# A minibinder along the edge of a bacterial dehydratase

The target was a putative bacterial pterin-4-alpha-carbinolamine dehydratase.

Target sequence: MELSEKKCISCEGAGSALADEEVEAMLMQIPGWEVSGIRIERTFRLSNFVEAMKLANQIAEIAEQENHHPDLHISWGKVRVELSTHSVGGLSENDFIVAAKINKIWDREEHEQAI

Starting 66-residue binder: SLMEEIYDFVLEYAYDKYYPYVSITHERDKNDNDDYYRVRIKFVPKDDDDDDDDDSKYYEYYYYLN

Computed backbone of the complex, before any changes:
């Protein structure tokens, strides 16, 4: 099953952070994302602030559906997205699931524009 | 929606004179069972590149989910 097809599950009270080897393997499934401390992040570049806010809104919709919320940093033509899991003090599969869903949105819109 | 409120605020306040920087962080306060977004907005003047005077404007508010 692709990461983008999975559903986030609660980690509170039961989970531990992914080990470095697990993070490495999952990171290979989400191109464009990188590790920064105990987080993963990706910067998306767009034409202007309107397009940046449009992407931010799509990401917020994913976050609500999955009940797993990234940090968002929005400026002219740019959205930086950071994911981590507070309850485990690091990264969980949920971070990678949300990142994969964001990539799917991003890749679909580039494909549609190319046609 | 929160994004629409942010967008409307940015456009109304200073769209043509400032660069907007928006930070949205999700917070969950276990003690109070609060679930919210902290929104921080910084407006940086577009023409403030020739001196060290910082005329940036800062705004912060909370958007509760529960």
């Amino acid at each position: 099953m692709e990461l983008s097809e999975k559903k986030c599950i609660s980690c509170e009270g039961a989970g531990s952070a992914l080990a470095d080897e697990e993070v490495e393997a999952m990171l290979m499934q989400i191109p464009g994302w990188e590790v920064s401390g105990i987080r993963i992040e990706r910067t998306f570049r767009l034409s202007n602030f309107v397009e940046a806010m449009k992407l931010a809104n799509q990401i917020a919709e994913i976050a609500e559906q999955e009940n797993h919320h990234p940090d968002l940093h929005i400026s002219w033509g740019k959205v930086r997205v950071e994911l981590s899991t507070h309850s485990v003090g690091g990264l969980s599969e949920n971070d990678f699931i949300v990142a994969a869903k964001i990539n799917k949105i991003w890749d679909r819109e580039e494909h549609e524009q190319a046609i | 929606s929160l994004m629409e409120e942010i967008y409307d605020f940015v456009l109304e306040y200073a769209y043509d004179k400032y660069y907007p920087y928006v930070s949205i962080t999700h917070e969950r306060d276990k003690n109070d069972n609060d679930d919210y977004y902290r929104v921080r907005i910084k407006f940086v003047p577009k023409d403030d590149d020739d001196d060290d005077d910082d005329d940036s404007k800062y705004y912060e508010y909370y958007y509760y989910l529960n």

The binder's first helix lay against a helical patch on the target, with Met3, Ile6, Tyr7 and Val10 covering the target's Phe49, Val50, Met53, Ala56 and Asn57. Alongside, its first strand paired with a target strand, Val22 and Ile24 making backbone hydrogen bonds to the target's Ile74 and Leu72. From the second strand, Tyr37 reached the target's His69 loop.

All structures and binding changes here were computed from modeled interfaces, and none was measured.

## The helix and the His69 loop

Round 1 tried M3T+V10I+R28K. Met3 had rested on the target's Met53, Ala56 and Asn57, Val10 on Phe49, while Arg28 grazed Asn67. When this trio was modeled, the complex was destabilized. Thr3 kept its neighbors and added a hydrogen bond to Asn57, Ile10 stayed on Phe49, and Lys28 found no lasting partner. The new bond may not have repaid the loss of methionine's nonpolar bulk.

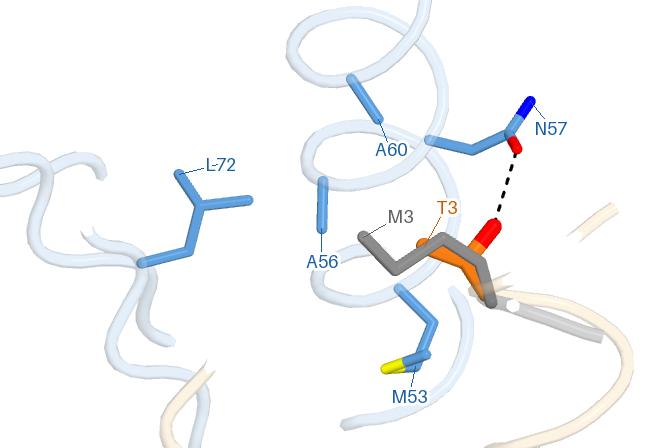
M3T near the target's Met53, Ala56 and Asn57, with the old side chain gray, the new one orange and target residues blue. The close-ups each come from a single predicted structure, whose polar contacts are dashed; the text follows the consensus of the predictions, so the two can differ.

Round 2 made T25P+L65H. Thr25 had touched the target's Asp71, and Leu65 had brushed Glu64 and His69. Applied to the starting design, the pair was predicted to be very detrimental, leaving no reliable binding arrangement. Proline lacks a backbone amide hydrogen and may have distorted the pairing strand.

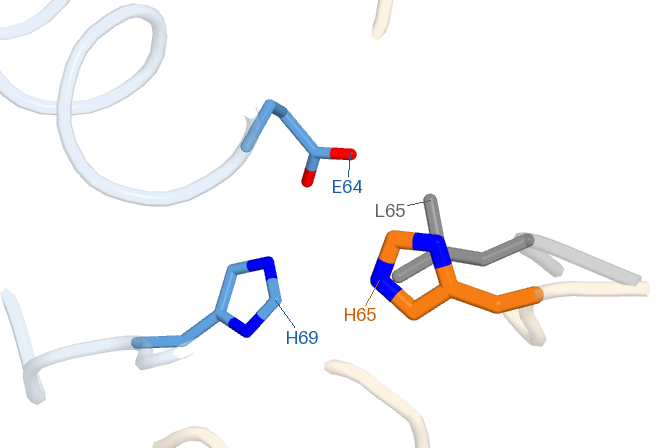
L65H beside the target's Glu64 and His69.

Round 3 brought S1H+Y37Q. Ser1 had skimmed the target's Asn57, and Tyr37 had leaned on His69. This variant was expected to bind far more loosely, and its placement was uncertain. Losing the aromatic ring against His69 is a plausible cause.

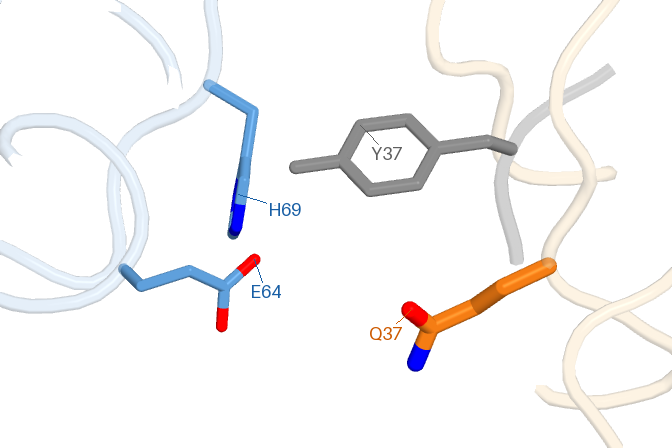
Y37Q, overlaid on the earlier design's pose, near the target's Glu64 and His69.

## The paired strands and their neighbors

Round 4 tested Y15G+I24M. Tyr15 had packed against the target's Trp76, while Ile24 held Leu72 through its backbone. Think of this as a predicted upgrade, and it became the current lead. Gly15 gave up Trp76 and Val22 slipped off Phe49, but Met24 added side-chain packing on Leu72. The binder's His26 also reached the target's His86, and Tyr37 hydrogen-bonded to the backbone of Pro70. Methionine's longer reach probably helped, though the glycine may have contributed.

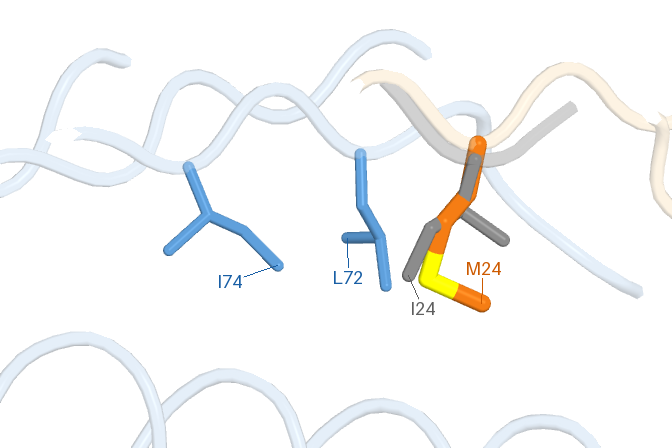
I24M beside the target's Leu72 and Ile74.

Round 5 combined S23T+M24I+L65I. Ser23 had hydrogen-bonded to the target's His73, Met24 had packed on Leu72, and Leu65 now lay on His69. The variant's predicted affinity decreased sharply. Thr23 touched His73 without the bond, Ile24 lost the Leu72 packing, and Ile65 only grazed the loop. The links to the target's His86 and Pro70 vanished, although Tyr37 found other hydrogen bonds. Isoleucine, branched close to the backbone, seemed a poor shape for position 24.

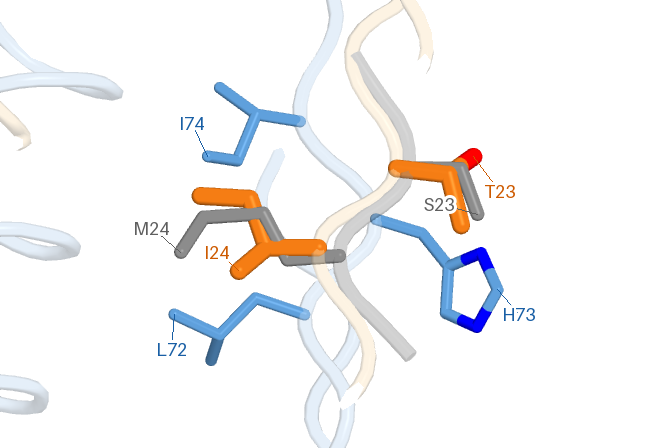
M24I and S23T along the target's Leu72, His73 and Ile74.

Round 6 introduced P20G+Y37H. Pro20 had sat on the target's Phe49, and Tyr37 had bridged His69 and Pro70. The computed verdict was a badly impaired binder with no dependable pose. Glycine likely removed both packing and stiffness, and histidine is too short to stand in for tyrosine's hydroxyl.

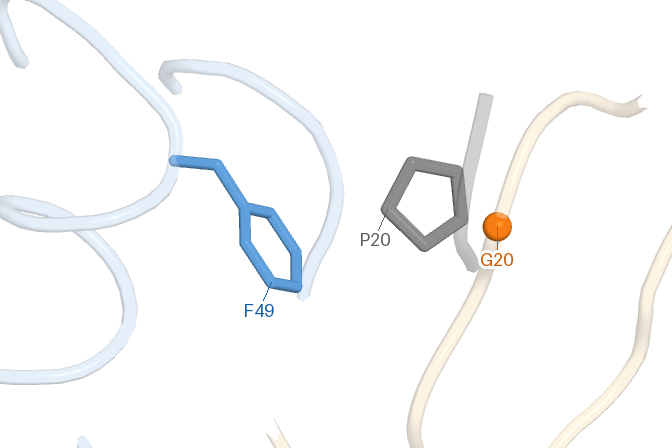
P20G next to the target's Phe49.

Round 7 tried L11M+M24Q+L65M. Leu11 had contacted the target's Phe49 and Val50, Met24 its Leu72, and Leu65 its His69. Modeling these substitutions gave a less stable complex. Met11 kept only Phe49, Met65 stayed on His69, and Gln24 retained the backbone bond without the packing. The binder's Ile6 and Ser23 also lost their holds on Met53 and His73. A polar amide probably suited the greasy Leu72 poorly.

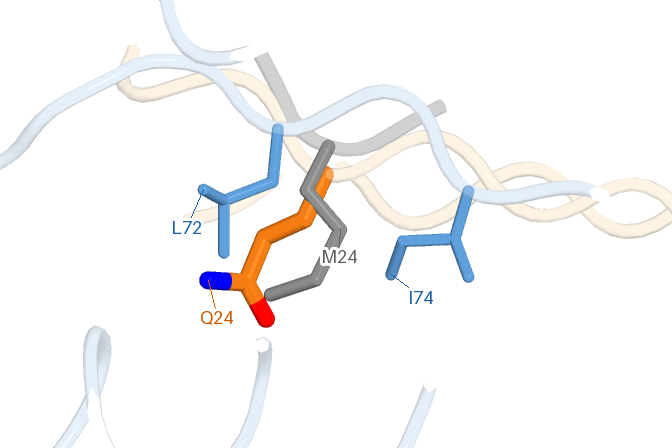
M24Q beside the target's Leu72 and Ile74.

## Around Phe49, Met53 and Trp76

Round 8 made M3R+I6P+P20K. Met3 had spanned the target's helix from Met53 to Ala60, Ile6 had originally touched Met53, and Pro20 met Phe49. The set was predicted to harm binding severely, and no convincing pose emerged. Proline could break the binder's helix, and both new charges replaced nonpolar contacts.

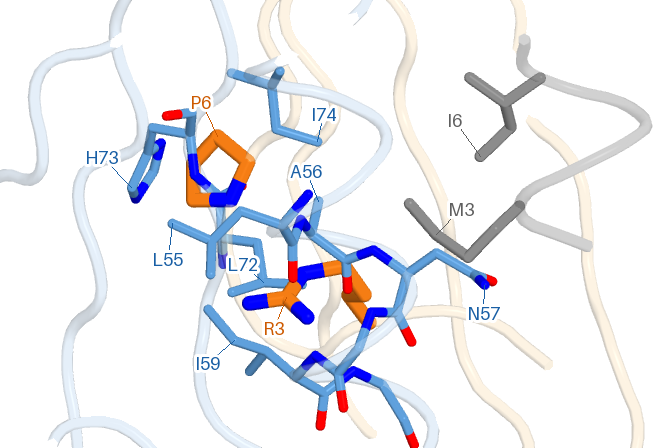
M3R and I6P, overlaid on the earlier design's pose, near the target's Ala56, Asn57 and Ala60.

Round 9 paired V22I+S23V. Val22 had packed on and backbone-bonded to the target's Ile74, beside Ser23's bond to His73. The variant was expected to bind about as tightly as the current lead, which stayed. Ile22 additionally reached Phe49, while Val23 lay against His73 with no hydroxyl to offer. A gain and a loss may have canceled.

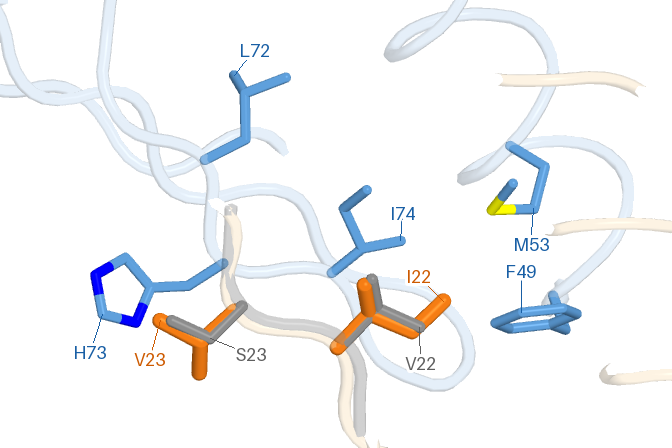
V22I and S23V near the target's Phe49, His73 and Ile74.

Round 10 tested Y19W+V22I+M24L. Tyr19 had no consistent partner, while Val22 and Met24 held the target's Ile74 and Leu72. This counted as a modeled upgrade and took over as the current lead. Trp19 packed on the target's Trp76, Ile22 and Tyr7 reached Phe49, and Leu24 preserved both bond and packing at Leu72. Broader nonpolar coverage is the likely reason, with no single substitution isolated.

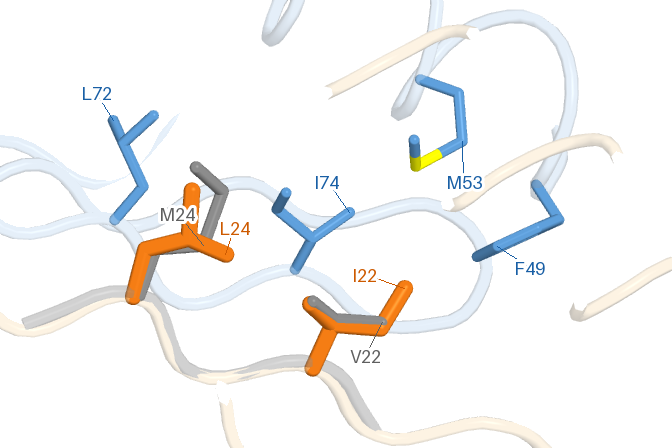
V22I and M24L among the target's Phe49, Met53, Leu72 and Ile74.

Round 11 brought L24F+Y37S. Leu24 had rested on the target's Leu72, and Tyr37 on His69 and Pro70. Predicted affinity fell steeply. Phe24 reached Ile74 as well, but Ser37 lost touch with the target, and the binder's Met3 and Ile6 came off Met53. The bulky ring may have pried the helix away just as the loop contact disappeared.

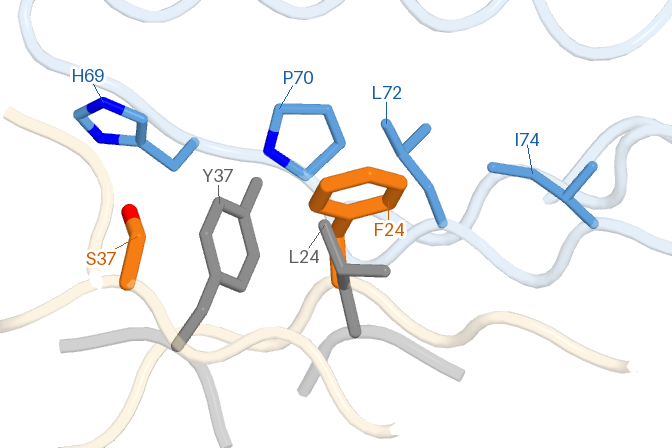
L24F and Y37S near the target's His69, Pro70, Leu72 and Ile74.

## The rim of the interface

Round 12 made E4D+D48G+Y62D, at binder positions with no regular target contact. The computed verdict was an equivalent binder, so the current lead stood. Asp4 just brushed the target's Asn57 and the others remained clear, which probably explains the indifference.

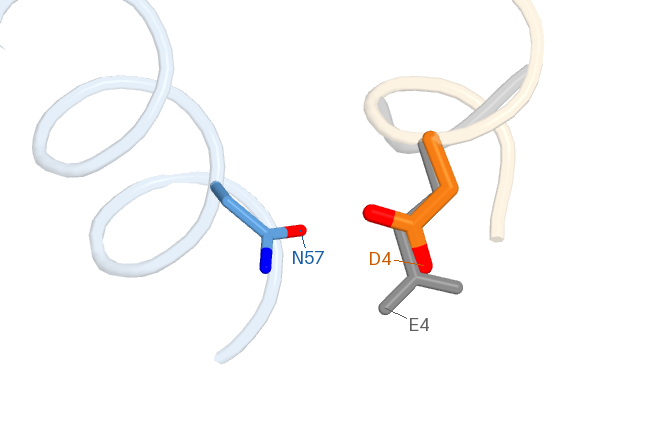
E4D near the target's Asn57.

Round 13 tried E4D+W19Y+D34K. Of the old residues, only Trp19 had engaged the target, at Trp76. In the model, the complex was destabilized. None of the new side chains made a lasting contact. Since E4D had just been tolerated, losing the large indole ring is the likeliest cause, though D34K cannot be excluded.

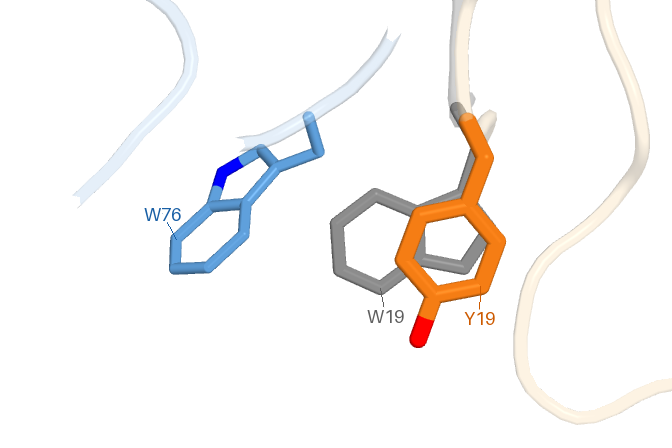
W19Y beside the target's Trp76.

## The helix and strand together

Round 14 combined M3I+L11M+Y63H. Met3 had covered the target's Met53, Ala56, Asn57 and Ala60, while in this lead neither Leu11 nor Tyr63 had a steady contact. The set was predicted to benefit binding and became the current lead. Ile3 kept all but Ala60, Met11 reached Phe49, and His63 stayed clear. The binder's Ile22 gained Met53, and His26 bonded to the backbone of the target's His69. The helix may have seated more snugly, but L11M had also appeared in the weaker round 7 variant, so its value is uncertain.

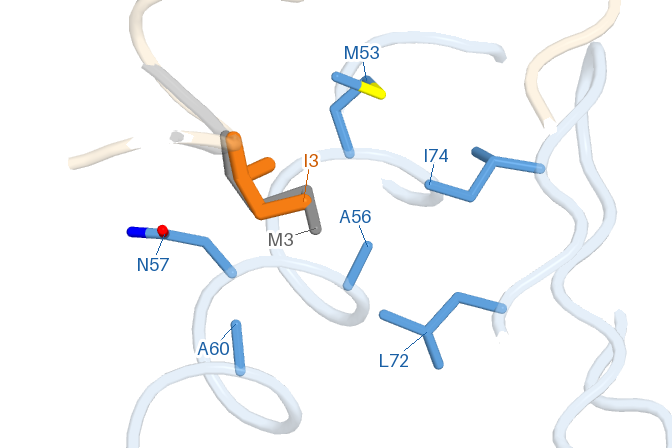
M3I near the target's Met53, Ala56, Asn57 and Ala60.

Round 15 introduced S1R+Y21I+I22G. Ser1 had hydrogen-bonded to the target's Asn57, Tyr21 had touched Ser75, and Ile22 had packed among Phe49, Met53 and Ile74. Much looser binding was expected, with no trustworthy pose. Glycine probably hollowed out that hydrophobic cluster and loosened the strand.

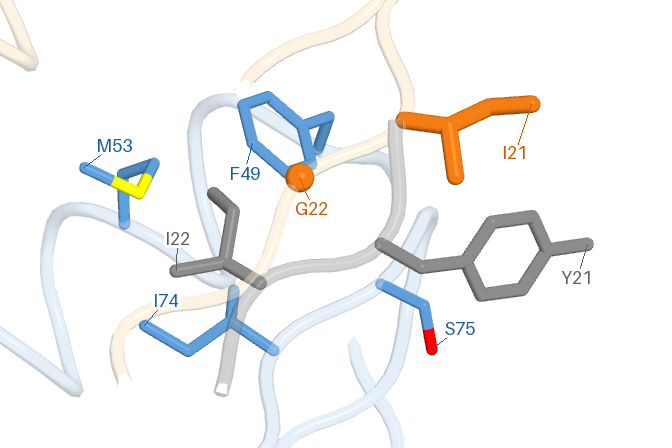
I22G and Y21I near the target's Phe49, Met53, Ile74 and Ser75.

Round 16 tested I3L+S23P+Y37F. Ile3 had sat on the target's helix, Ser23 had bonded to His73, and Tyr37 to Pro70. This was a major predicted downgrade, and the binder could not be placed with confidence. Proline may have disrupted the strand, while phenylalanine lacks the hydroxyl for Pro70.

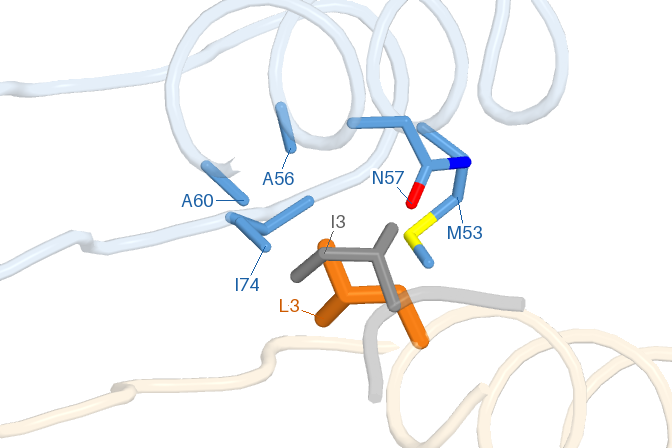
I3L near the target's Met53, Ala56 and Asn57.

## What this target wants

The best design came from round 14 and carried M3I+L11M+Y15G+Y19W+V22I+I24L+Y63H. It was predicted to bind far better than the start, with a confidently modeled interface.

Final sequence: SLIEEIYDFVMEYAGDKYWPYISLTHERDKNDNDDYYRVRIKFVPKDDDDDDDDDSKYYEYYHYLN

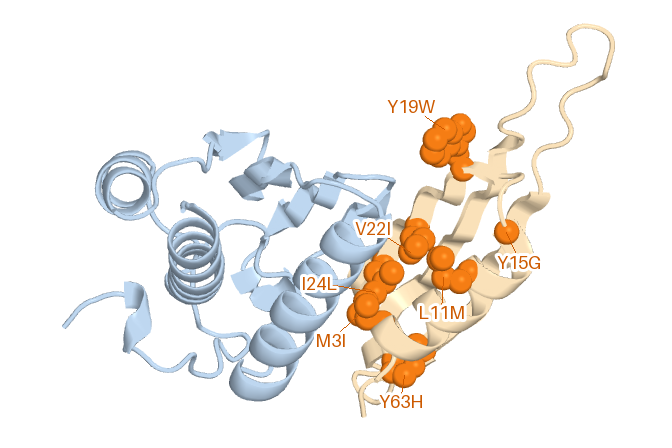
The whole final complex, with the target pale blue, the binder pale orange and side chains that differ from the start as orange spheres.

The predictions favor nonpolar cover for the target's Phe49 and Met53, supplied by binder positions 3, 6, 7, 10, 11, 20 and 22. They favor an intact strand pairing with the target's Leu72 and Ile74, with isoleucine at binder position 22 and leucine or methionine at 24, rather than isoleucine, glutamine or phenylalanine. At either end, they favor Trp19 against the target's Trp76, and His26 and Tyr37 at its His69 loop.

They disfavor new prolines in the helix or pairing strand, glycine at binder positions 20 or 22, charges on the nonpolar face, and replacing Tyr37. Each of these came with other substitutions, so the individual blame remains an inference.